A binder for this site, on a helix-turn-helix domain from Bacillota, faces a surface where acidic and basic side chains mingle with hydrocarbon ones along helices and their connecting loops. Covering such a patch displaces water, and any charge that gets buried needs a new partner. Our binder is a nanobody (VHH) with three binding loops, CDR1 to CDR3, numbered sequentially along its chain rather than by an antibody scheme.

Target sequence: MNINILKTLMEKENISMYRLSKLSGIENKSIWNIVNNKRKDPQISTVVKIAKALDLTNDEFAELCGYRKDD

Starting nanobody: QVQLQESGGGLVQAGGSLRLSCAASERRLSLYDVGWFRQAPGREREFLAQINGIDDSTYYAESVKDRTTISRDNAKNTVYLEMNNLNADDTGIYFCAASTEGRTTRPSDYLYWGQGTQVTVSS

Here is the predicted structure of the unmutated complex.
């Protein structure tokens, strides 16, 4: 998961780590570790929970996952 | 440009109903607690209703709860306020606003505001 993209999406919507925890159902500590790059490869189920919590488009999800098939 | 935009205001006859819409083009309203307020001439902004962004639970001011419904359509990025049995005291400017602070009736807890839509109740 691309942490810089995650931070950009959170900042764009003014969503704190605490709010993301509440929206996603993921524990505050786990969100903090992900955002602060202490947990570099979260499971895909965790990435999907974050993406759903932020109501991401398919394009934003691809960016969050680092997937660009033409690049 | 305006982050939130109210629509659906105008002239309404006493005893009638209103349905207001709050739409956003640059904000995902599904992420926020969205509230409705109104301001009558010469009076302070009054809380009416809120829909919570986490679980869609609703909260209403006591003065209007028996005739008011707040709802959300995330596919349209829109929040609605319906109010029935209108009277002259319902005349004012109606605002929607977005917060991340959970349930709150305080205007100062809301981060983003629409420009407001005028509702005028005539007899």
């Amino acid at each position: 998961m691309n942490i810089n993209i995650l931070k950009t999406l959170m900042e764009k919507e003014n969503i704190s780590m605490y709010r993301l925890s509440k929206l996603s159902g993921i524990e505050n500590k786990s969100i903090w570790n992900i955002v602060n790059n202490k947990r570099k490869d979260p499971q895909i189920s965790t990435v999907v929970k974050i993406a759903k919590a932020l109501d991401l488009t398919n394009d934003e999800f691809a960016e969050l996952c680092g997937y660009r098939k033409d690049d | 440009q305006v982050q939130l935009q109210e629509s659906g205001g105008g002239l309404v006859q006493a005893g009638g109903s209103l349905r207001l819409s709050c739409a956003a083009s640059e904000r995902r309203l599904s992420l926020y607690d969205v509230g409705w307020f109104r301001q009558a001439p010469g009076r302070e902004r009054e809380f009416l209703a809120q829909i919570n962004g986490i679980d869609d639970s609703t909260y209403y001011a006591e003065s209007v709860k028996d005739r008011t419904t707040i709802s959300r359509d995330n596919a349209k990025n829109t929040v609605y306020l319906e109010m029935n049995n209108l009277n002259a005291d319902d005349t004012g400017i109606y605002f929607c606003a977005a917060s991340t602070e959970g349930r709150t009736t305080r205007p100062s807890d809301y981060l983003y505001w629409g420009q407001g839509t005028q509702v005028t109740v005539s007899s």

All structures and binding outcomes here are computed predictions, and none comes from an assay. Each mutant is built on the running best and compared with it. Mutated positions always belong to the binder.

## Mutant 1: E101L

Glu101, in CDR3, has no steady contact with the target. Does swapping it for leucine give a mutant that outperforms the starting design at binding?

Prediction: Yes, it outperforms, and becomes the running best.

Leu101 only grazes target Asn14, but the pose shifts. Binder Arg27 leaves the backbone of target Lys12 for that of Asp55 and forms a salt bridge with Glu60. Binder Arg28 moves away from the like charge of Lys12 and hydrogen-bonds to the Lys52 backbone. The gain probably comes from this resettling more than from leucine's own contact.

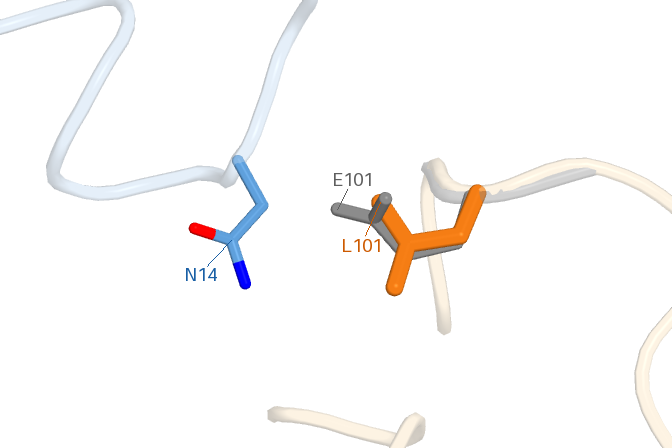
E101L near target Asn14, with the old binder laid onto the new pose, the old side chain in gray, the new one in orange and target residues in blue. Only one of the repeated predictions is pictured each time, with dashes for its possible hydrogen bonds; the text follows the consensus of the predictions, so the two can differ.

## Mutant 2: R28K and Y32F

In CDR1, Arg28 hydrogen-bonds to the target's Lys52 backbone and holds Asp55 by a salt bridge, packing and a backbone hydrogen bond. Tyr32 hydrogen-bonds to target Glu13. Is the pair's effect on affinity enhancing, neutral or detrimental?

Prediction: Enhancing. Both mutations are carried forward.

Lys28 retains the backbone bond to Asp55, and Phe32 rests against Glu13. Binder Arg27 trades its Glu60 salt bridge for ones with Glu13 and Asp55. Removing the hydroxyl may free Glu13 for that partner, though this mutant alone cannot divide the credit.

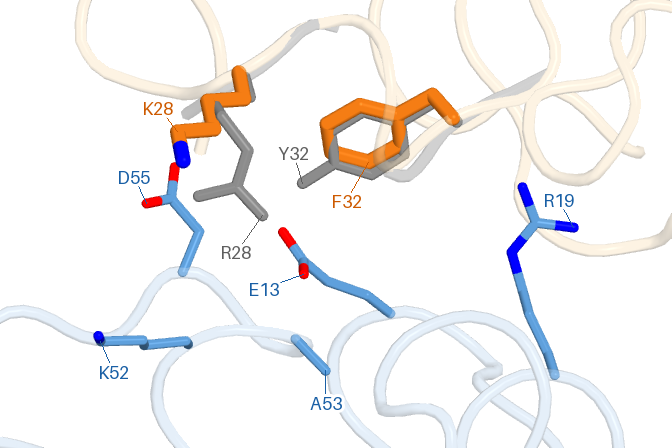
R28K and Y32F with target Glu13, Arg19, Lys52, Ala53 and Asp55.

## Mutant 3: L31V

Leu31, in CDR1, hydrogen-bonds through its backbone to target Arg19. What does the shorter valine do to the strength of the complex?

Prediction: It strengthens it, and L31V joins the running best.

The backbone bond persists, while binder Arg27 loses its salt bridge to Asp55. These contacts do not explain the gain. A compact, branched side chain may simply fit better near target Ile15, Leu23 and Leu54.

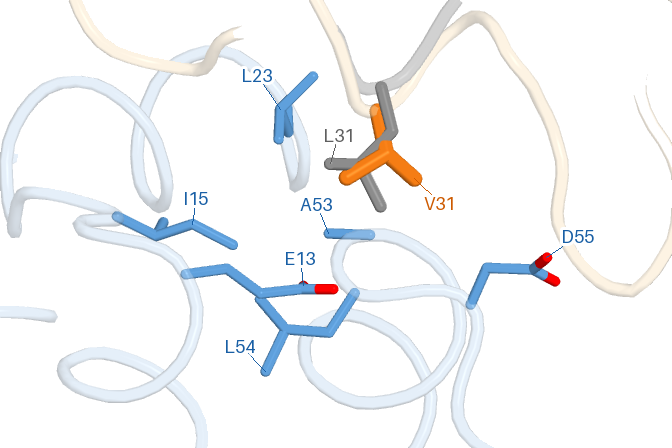
L31V among target Glu13, Ile15, Leu23, Ala53, Leu54 and Asp55.

## Mutant 4: D33W

Asp33, in CDR1, forms a salt bridge with target Arg19. Does a tryptophan here outperform the running best?

Prediction: No, it underperforms badly and is dropped.

The mutant has no convincing bound pose. Tryptophan can stack on arginine, but here it probably cannot make up for the lost negative charge.

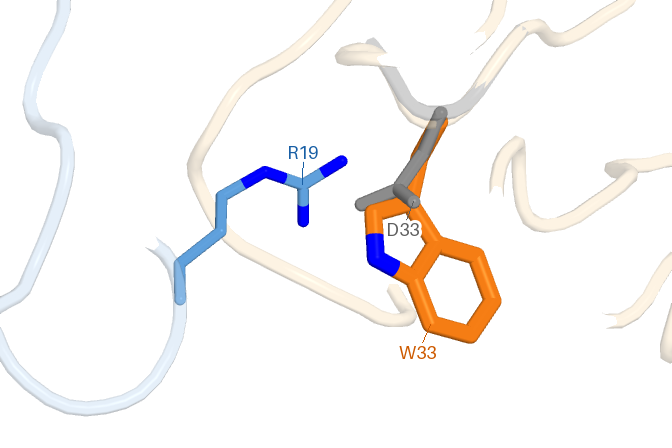
D33W beside target Arg19, laid onto the earlier design's pose.

## Mutant 5: V31L and L111D

Val31 makes the backbone bond to target Arg19, and Leu111 in CDR3 lies against target Glu13. How would you classify the effect of these mutations on affinity?

Prediction: Strongly detrimental, so neither is kept.

The complex cannot be modelled with confidence. Leucine at 31 has already fared worse than valine, and Asp111 may add repulsion by bringing a negative charge up to Glu13.

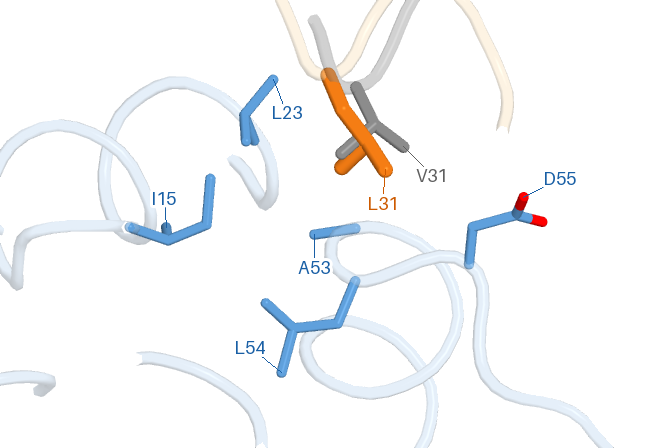
V31L with target Ile15, Leu23, Ala53, Leu54 and Asp55.

## Mutant 6: F32Y

Phe32 leans on target Glu13. What does restoring the hydroxyl do to the strength of the complex?

Prediction: It weakens it, and Phe32 stays.

Tyr32 both touches Glu13 and hydrogen-bonds to it, but the backbone of binder Gln1 loses its bond to that glutamate. The hydroxyl may be competing for a group that already has partners. An added hydrogen bond is not automatically a gain.

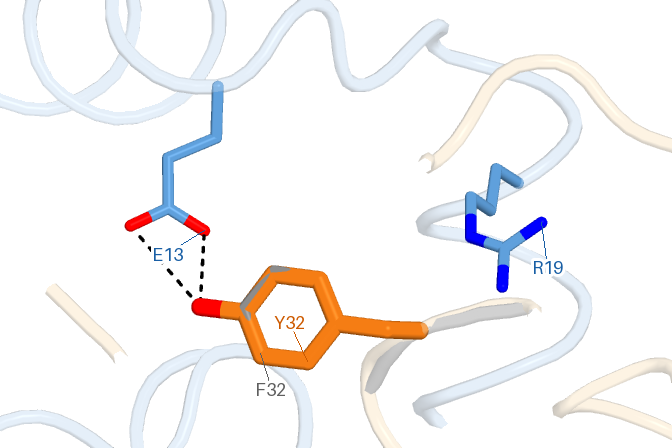
F32Y with target Glu13 and Arg19.

## Mutant 7: G53W and G102L

Gly53 in CDR2 and Gly102 in CDR3 each just brush target Arg19. Does a mutant with large side chains at both outperform the running best?

Prediction: No, it falls far short, and both glycines remain.

No reliable pose emerges. The added bulk may crowd Arg19, or the loops may need glycine's flexibility. Either mutation could be responsible.

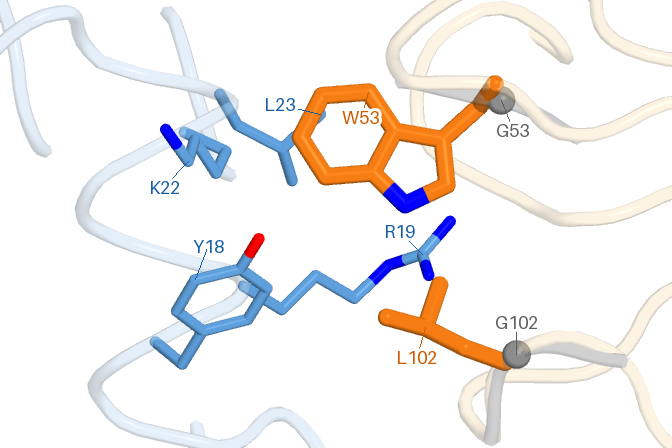
G53W and G102L laid onto the earlier design's pose, with target Tyr18, Arg19, Lys22 and Leu23.

## Mutant 8: K28N and D33E

Lys28 lies against target Asp55 and bonds to it through the backbone, while Asp33 pairs with target Arg19. Are these mutations together enhancing, neutral or detrimental?

Prediction: Severely detrimental, and both are discarded.

The binder finds no dependable placement. Glutamate keeps the charge but may overreach Arg19, and asparagine removes a positive charge near Asp55. The two effects cannot be separated.

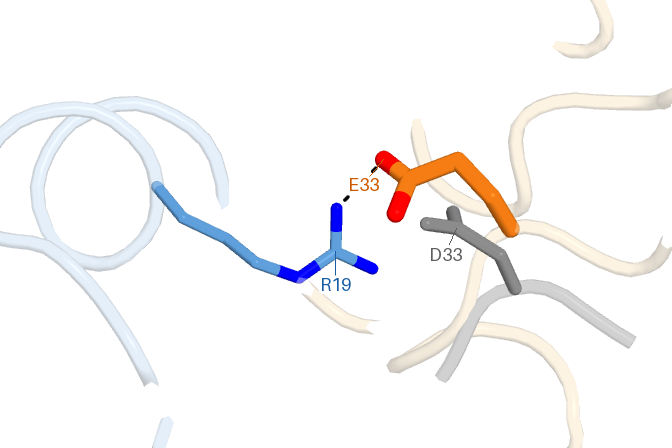
D33E next to target Arg19.

## Mutant 9: V31L and I54A

Val31 has its backbone bond to target Arg19, and Ile54 in CDR2 packs against target Arg19 and Lys22. What does this pair do to the strength of the complex?

Prediction: It weakens it greatly, and the running best stands.

Leu31 keeps the backbone bond, but Ala54 reaches only Lys22, and binder Tyr112 stops packing against Glu13. Isoleucine probably covers the hydrocarbon stretch of Arg19 as alanine cannot, although the less favored leucine may share the blame.

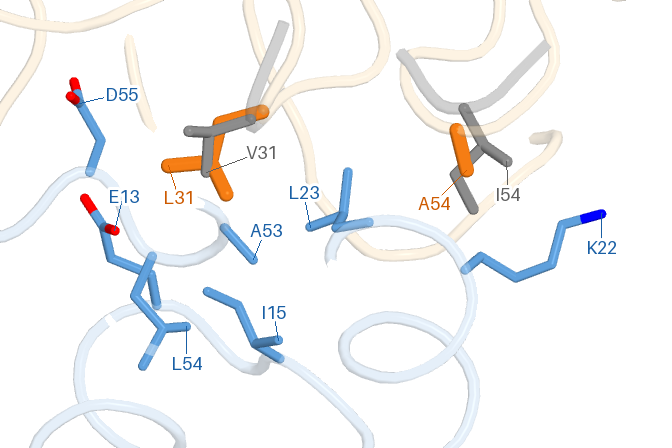
V31L and I54A with target Glu13, Ile15, Lys22, Leu23, Ala53, Leu54 and Asp55.

## Mutant 10: K28R

Lys28 meets target Asp55 through packing and a backbone hydrogen bond. Does arginine outperform it at binding?

Prediction: No, they perform alike, and Lys28 stays.

Arg28 keeps those contacts and adds a salt bridge to Asp55 and a hydrogen bond to the Lys52 backbone. These may only repay the cost of shedding water and immobilizing a long side chain. Read alongside mutant 6, this points to Y32F as the useful mutation in mutant 2.

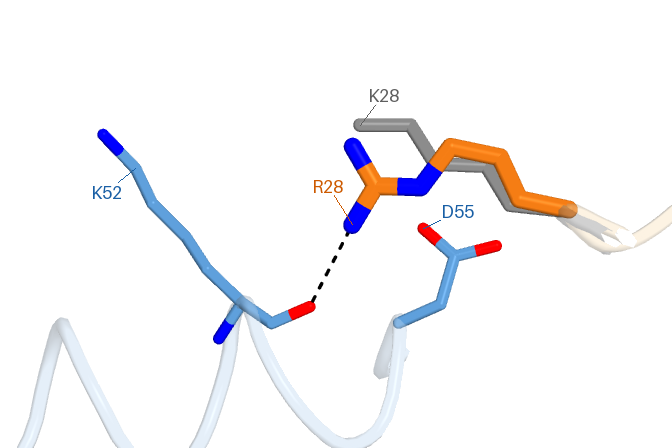
K28R with target Lys52 and Asp55.

## Mutant 11: S30D and T100S

Ser30 in CDR1 skims target Leu23. Thr100 in CDR3 hydrogen-bonds to the backbones of target Glu13 and Asn14, nestles against Ile15 and Arg19, and bonds to Arg19 through its own backbone. How would you classify the pair's effect on affinity?

Prediction: Highly detrimental, so neither is adopted.

Ser100 retains the Glu13 bond and Ile15 packing but loses Asn14 and Arg19, while Asp30 makes only glancing contact with Arg19 and Leu23. Threonine's methyl may fill space and orient the hydroxyl, but a charge beside Leu23 could also be costly.

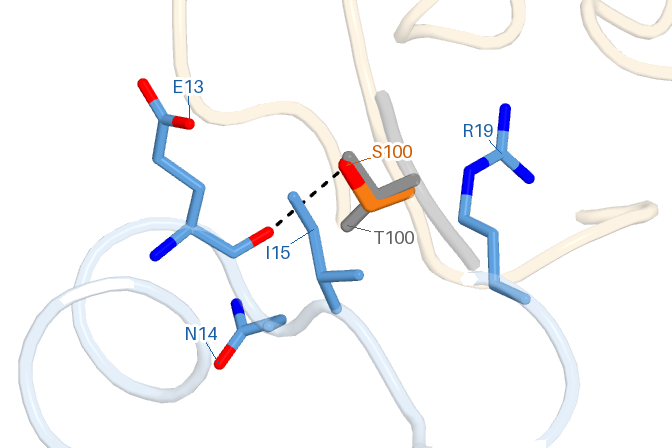
T100S with target Glu13, Asn14, Ile15 and Arg19.

## Mutant 12: Y112L

Tyr112, in CDR3, lies against target Glu13 and hydrogen-bonds to it. What does leucine do to the strength of the complex?

Prediction: It weakens it sharply, and Tyr112 is retained.

The model offers no trustworthy pose. Leucine has neither a flat ring nor a hydrogen-bond donor in its side chain, and Glu13 probably benefits from both at this position.

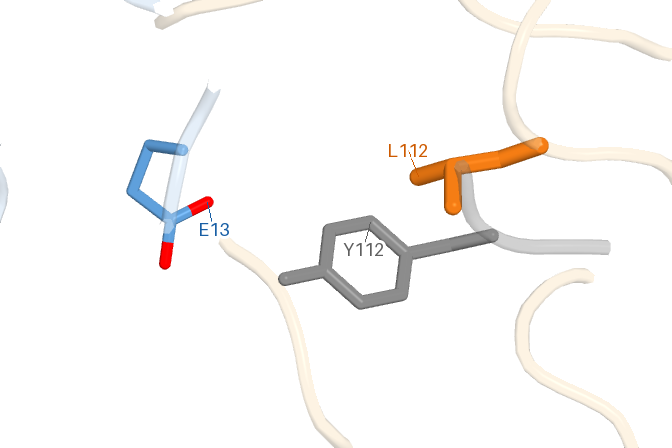
Y112L beside target Glu13.

## Mutant 13: T100E

Thr100 touches target Glu13, Asn14, Ile15 and Arg19. With that arginine nearby, does glutamate outperform the running best?

Prediction: No, it does far worse and is set aside.

The binding pose becomes uncertain. A carboxylate cannot donate hydrogen bonds to backbone carbonyls, and its length and charge probably suit this close-fitting spot poorly, despite Arg19.

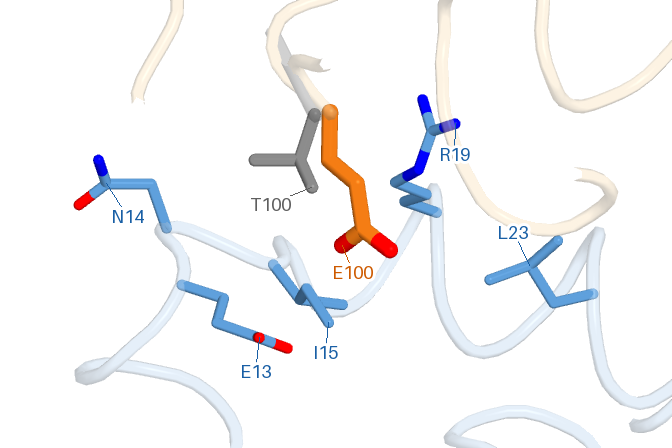
T100E laid onto the earlier design's pose, with target Glu13, Asn14, Ile15, Arg19 and Leu23.

## Mutant 14: Y112H

Tyr112 gives target Glu13 both a packing surface and a hydrogen bond. Is histidine enhancing, neutral or detrimental?

Prediction: Detrimental, though less so than leucine. Tyrosine stays.

His112 preserves the hydrogen bond but not the packing, and binder Gln1 and Arg27 lose their bonds to Glu13. The smaller ring appears to do only part of tyrosine's job.

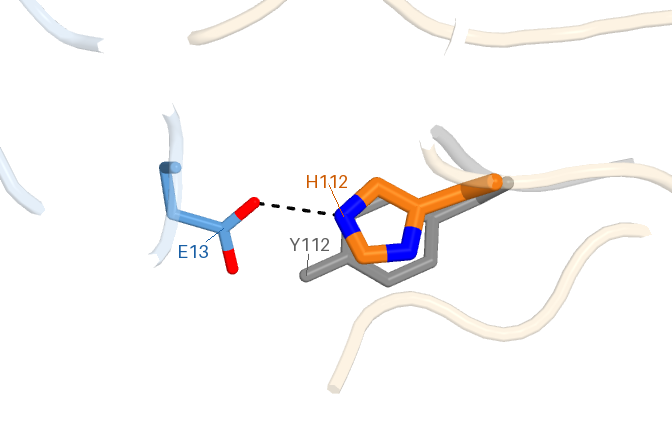
Y112H next to target Glu13.

## Mutant 15: D33H

Asp33 offsets the positive charge of target Arg19. What does histidine do to the strength of the complex?

Prediction: It weakens it drastically and is not kept.

No pose is well supported. As with tryptophan, the salt bridge cannot form, which suggests that polarity alone does not satisfy Arg19.

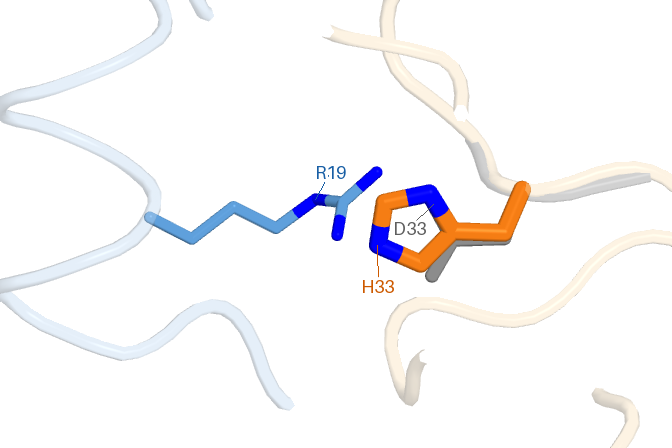
D33H laid onto the earlier design's pose, beside target Arg19.

## Mutant 16: R27K and T100E

Arg27, in CDR1, forms a salt bridge with target Glu13, hydrogen-bonds to the Leu54 and Asp55 backbones, and rests on Asp55. Thr100 sits against target Ile15 and Arg19 and bonds to the Glu13 and Asn14 backbones. Does this double mutant outperform the running best?

Prediction: No, it underperforms by a wide margin and is dropped.

The binder cannot be placed reliably. T100E does this by itself, so we learn little about lysine at 27.

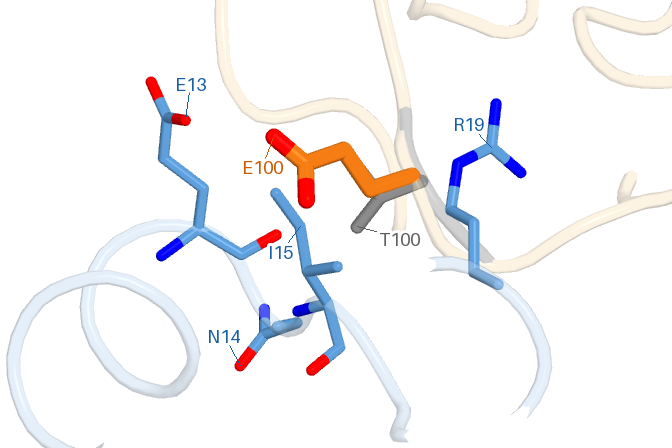
T100E laid onto the earlier design's pose, with target Glu13, Asn14, Ile15 and Arg19.

## Mutant 17: Y112K

Tyr112 holds its ring and hydroxyl against the negatively charged target Glu13. How would you classify the effect of a positive lysine on affinity?

Prediction: Strongly detrimental, leaving the running best unchanged.

Lys112 forms no lasting target contact. Binder Gln1 also loses its bond to Glu13, and Arg27 lets go of Asp55. An opposite charge on a flexible chain seems a poor substitute for a well-placed ring.

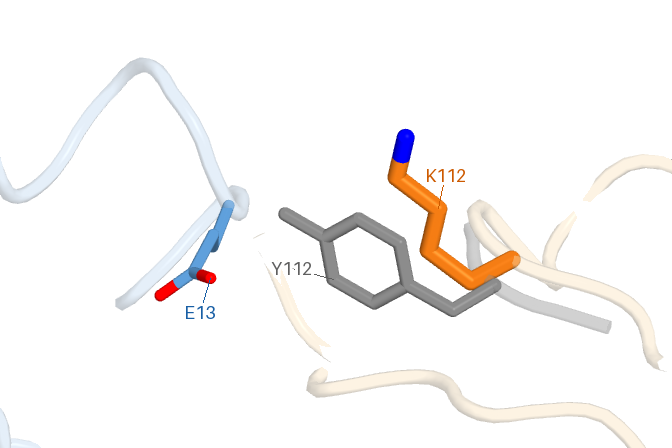
Y112K near target Glu13.

## Mutant 18: V31D

Val31 bonds to target Arg19 through its backbone. What does aspartate do to the strength of the complex?

Prediction: It weakens it severely, and valine is kept.

No credible pose is found. The carboxylate would face largely nonpolar target residues, probably giving up water without gaining a partner.

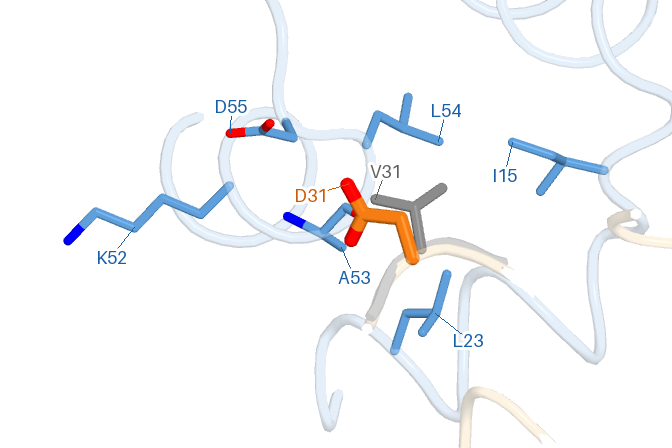
V31D laid onto the earlier design's pose, among target Ile15, Leu23, Lys52, Ala53, Leu54 and Asp55.

## Mutant 19: V31G

Val31's bond to target Arg19 uses only backbone atoms. Does glycine, with no side chain, outperform the running best?

Prediction: No, it is far worse, and Val31 remains.

Gly31 keeps that bond, but binder Gln1 loses its hydrogen bond to Glu13, and Arg27 swaps its bond to the Asp55 backbone for a salt bridge with that residue. Glycine may leave a gap or loosen CDR1. Together, the variants at 31 suggest that side-chain size and a nonpolar character both matter.

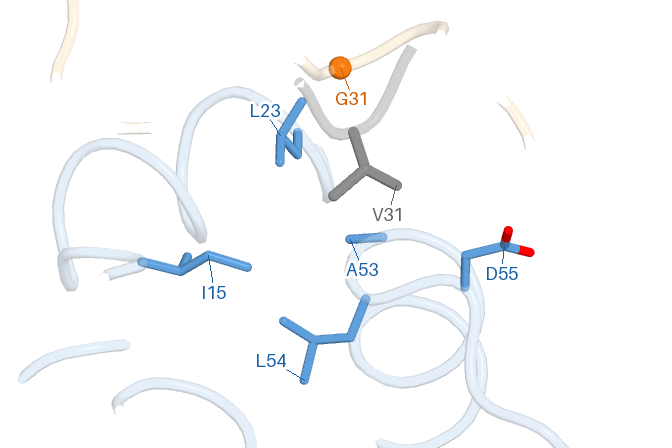
V31G with target Ile15, Leu23, Ala53, Leu54 and Asp55.

## What this target wants

The best design overall is mutant 3, carrying R28K, L31V, Y32F and E101L. It is predicted to bind far better than the start, with a confidently modelled interface.

Final nanobody: QVQLQESGGGLVQAGGSLRLSCAASERKLSVFDVGWFRQAPGREREFLAQINGIDDSTYYAESVKDRTTISRDNAKNTVYLEMNNLNADDTGIYFCAASTLGRTTRPSDYLYWGQGTQVTVSS

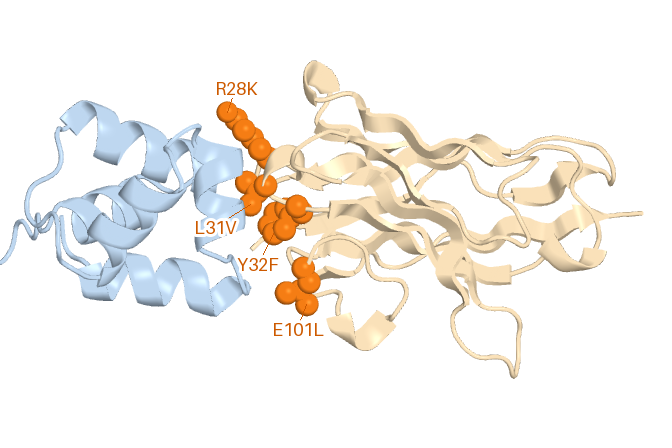
The whole final complex, with the target in pale blue, the binder in pale orange and the side chains that differ from the start as orange spheres.

The predicted interface centers on target Glu13 and Arg19. Around Glu13, the predictions favor a plain phenyl ring at binder position 32 and a ring with a hydrogen-bond donor, preferably tyrosine, at 112. Leu111 and the Gln1 backbone add support, while Arg27 links Glu13 to the target's Leu54 and Asp55. Next to Asp55, lysine and arginine serve equally at 28.

Around Arg19, they favor aspartate at 33 for the salt bridge, threonine at 100 for packing and bonds to the target backbone, and a compact hydrophobic valine at 31. Leucine is preferred to glutamate at 101, apparently through its effect on the pose. Ile54 and the glycines at 53 and 102 also look worth keeping, although they were changed only in double mutants.

The predictions argue against removing the charge at 33, putting an acid at 31 or 100, replacing Val31 with leucine or glycine, and giving up the ring at 112. Extra polar contacts bring no predicted benefit at 28 and come with a loss at 32, so judge each side chain by how it fits with its neighbors as well as by the bonds it can form.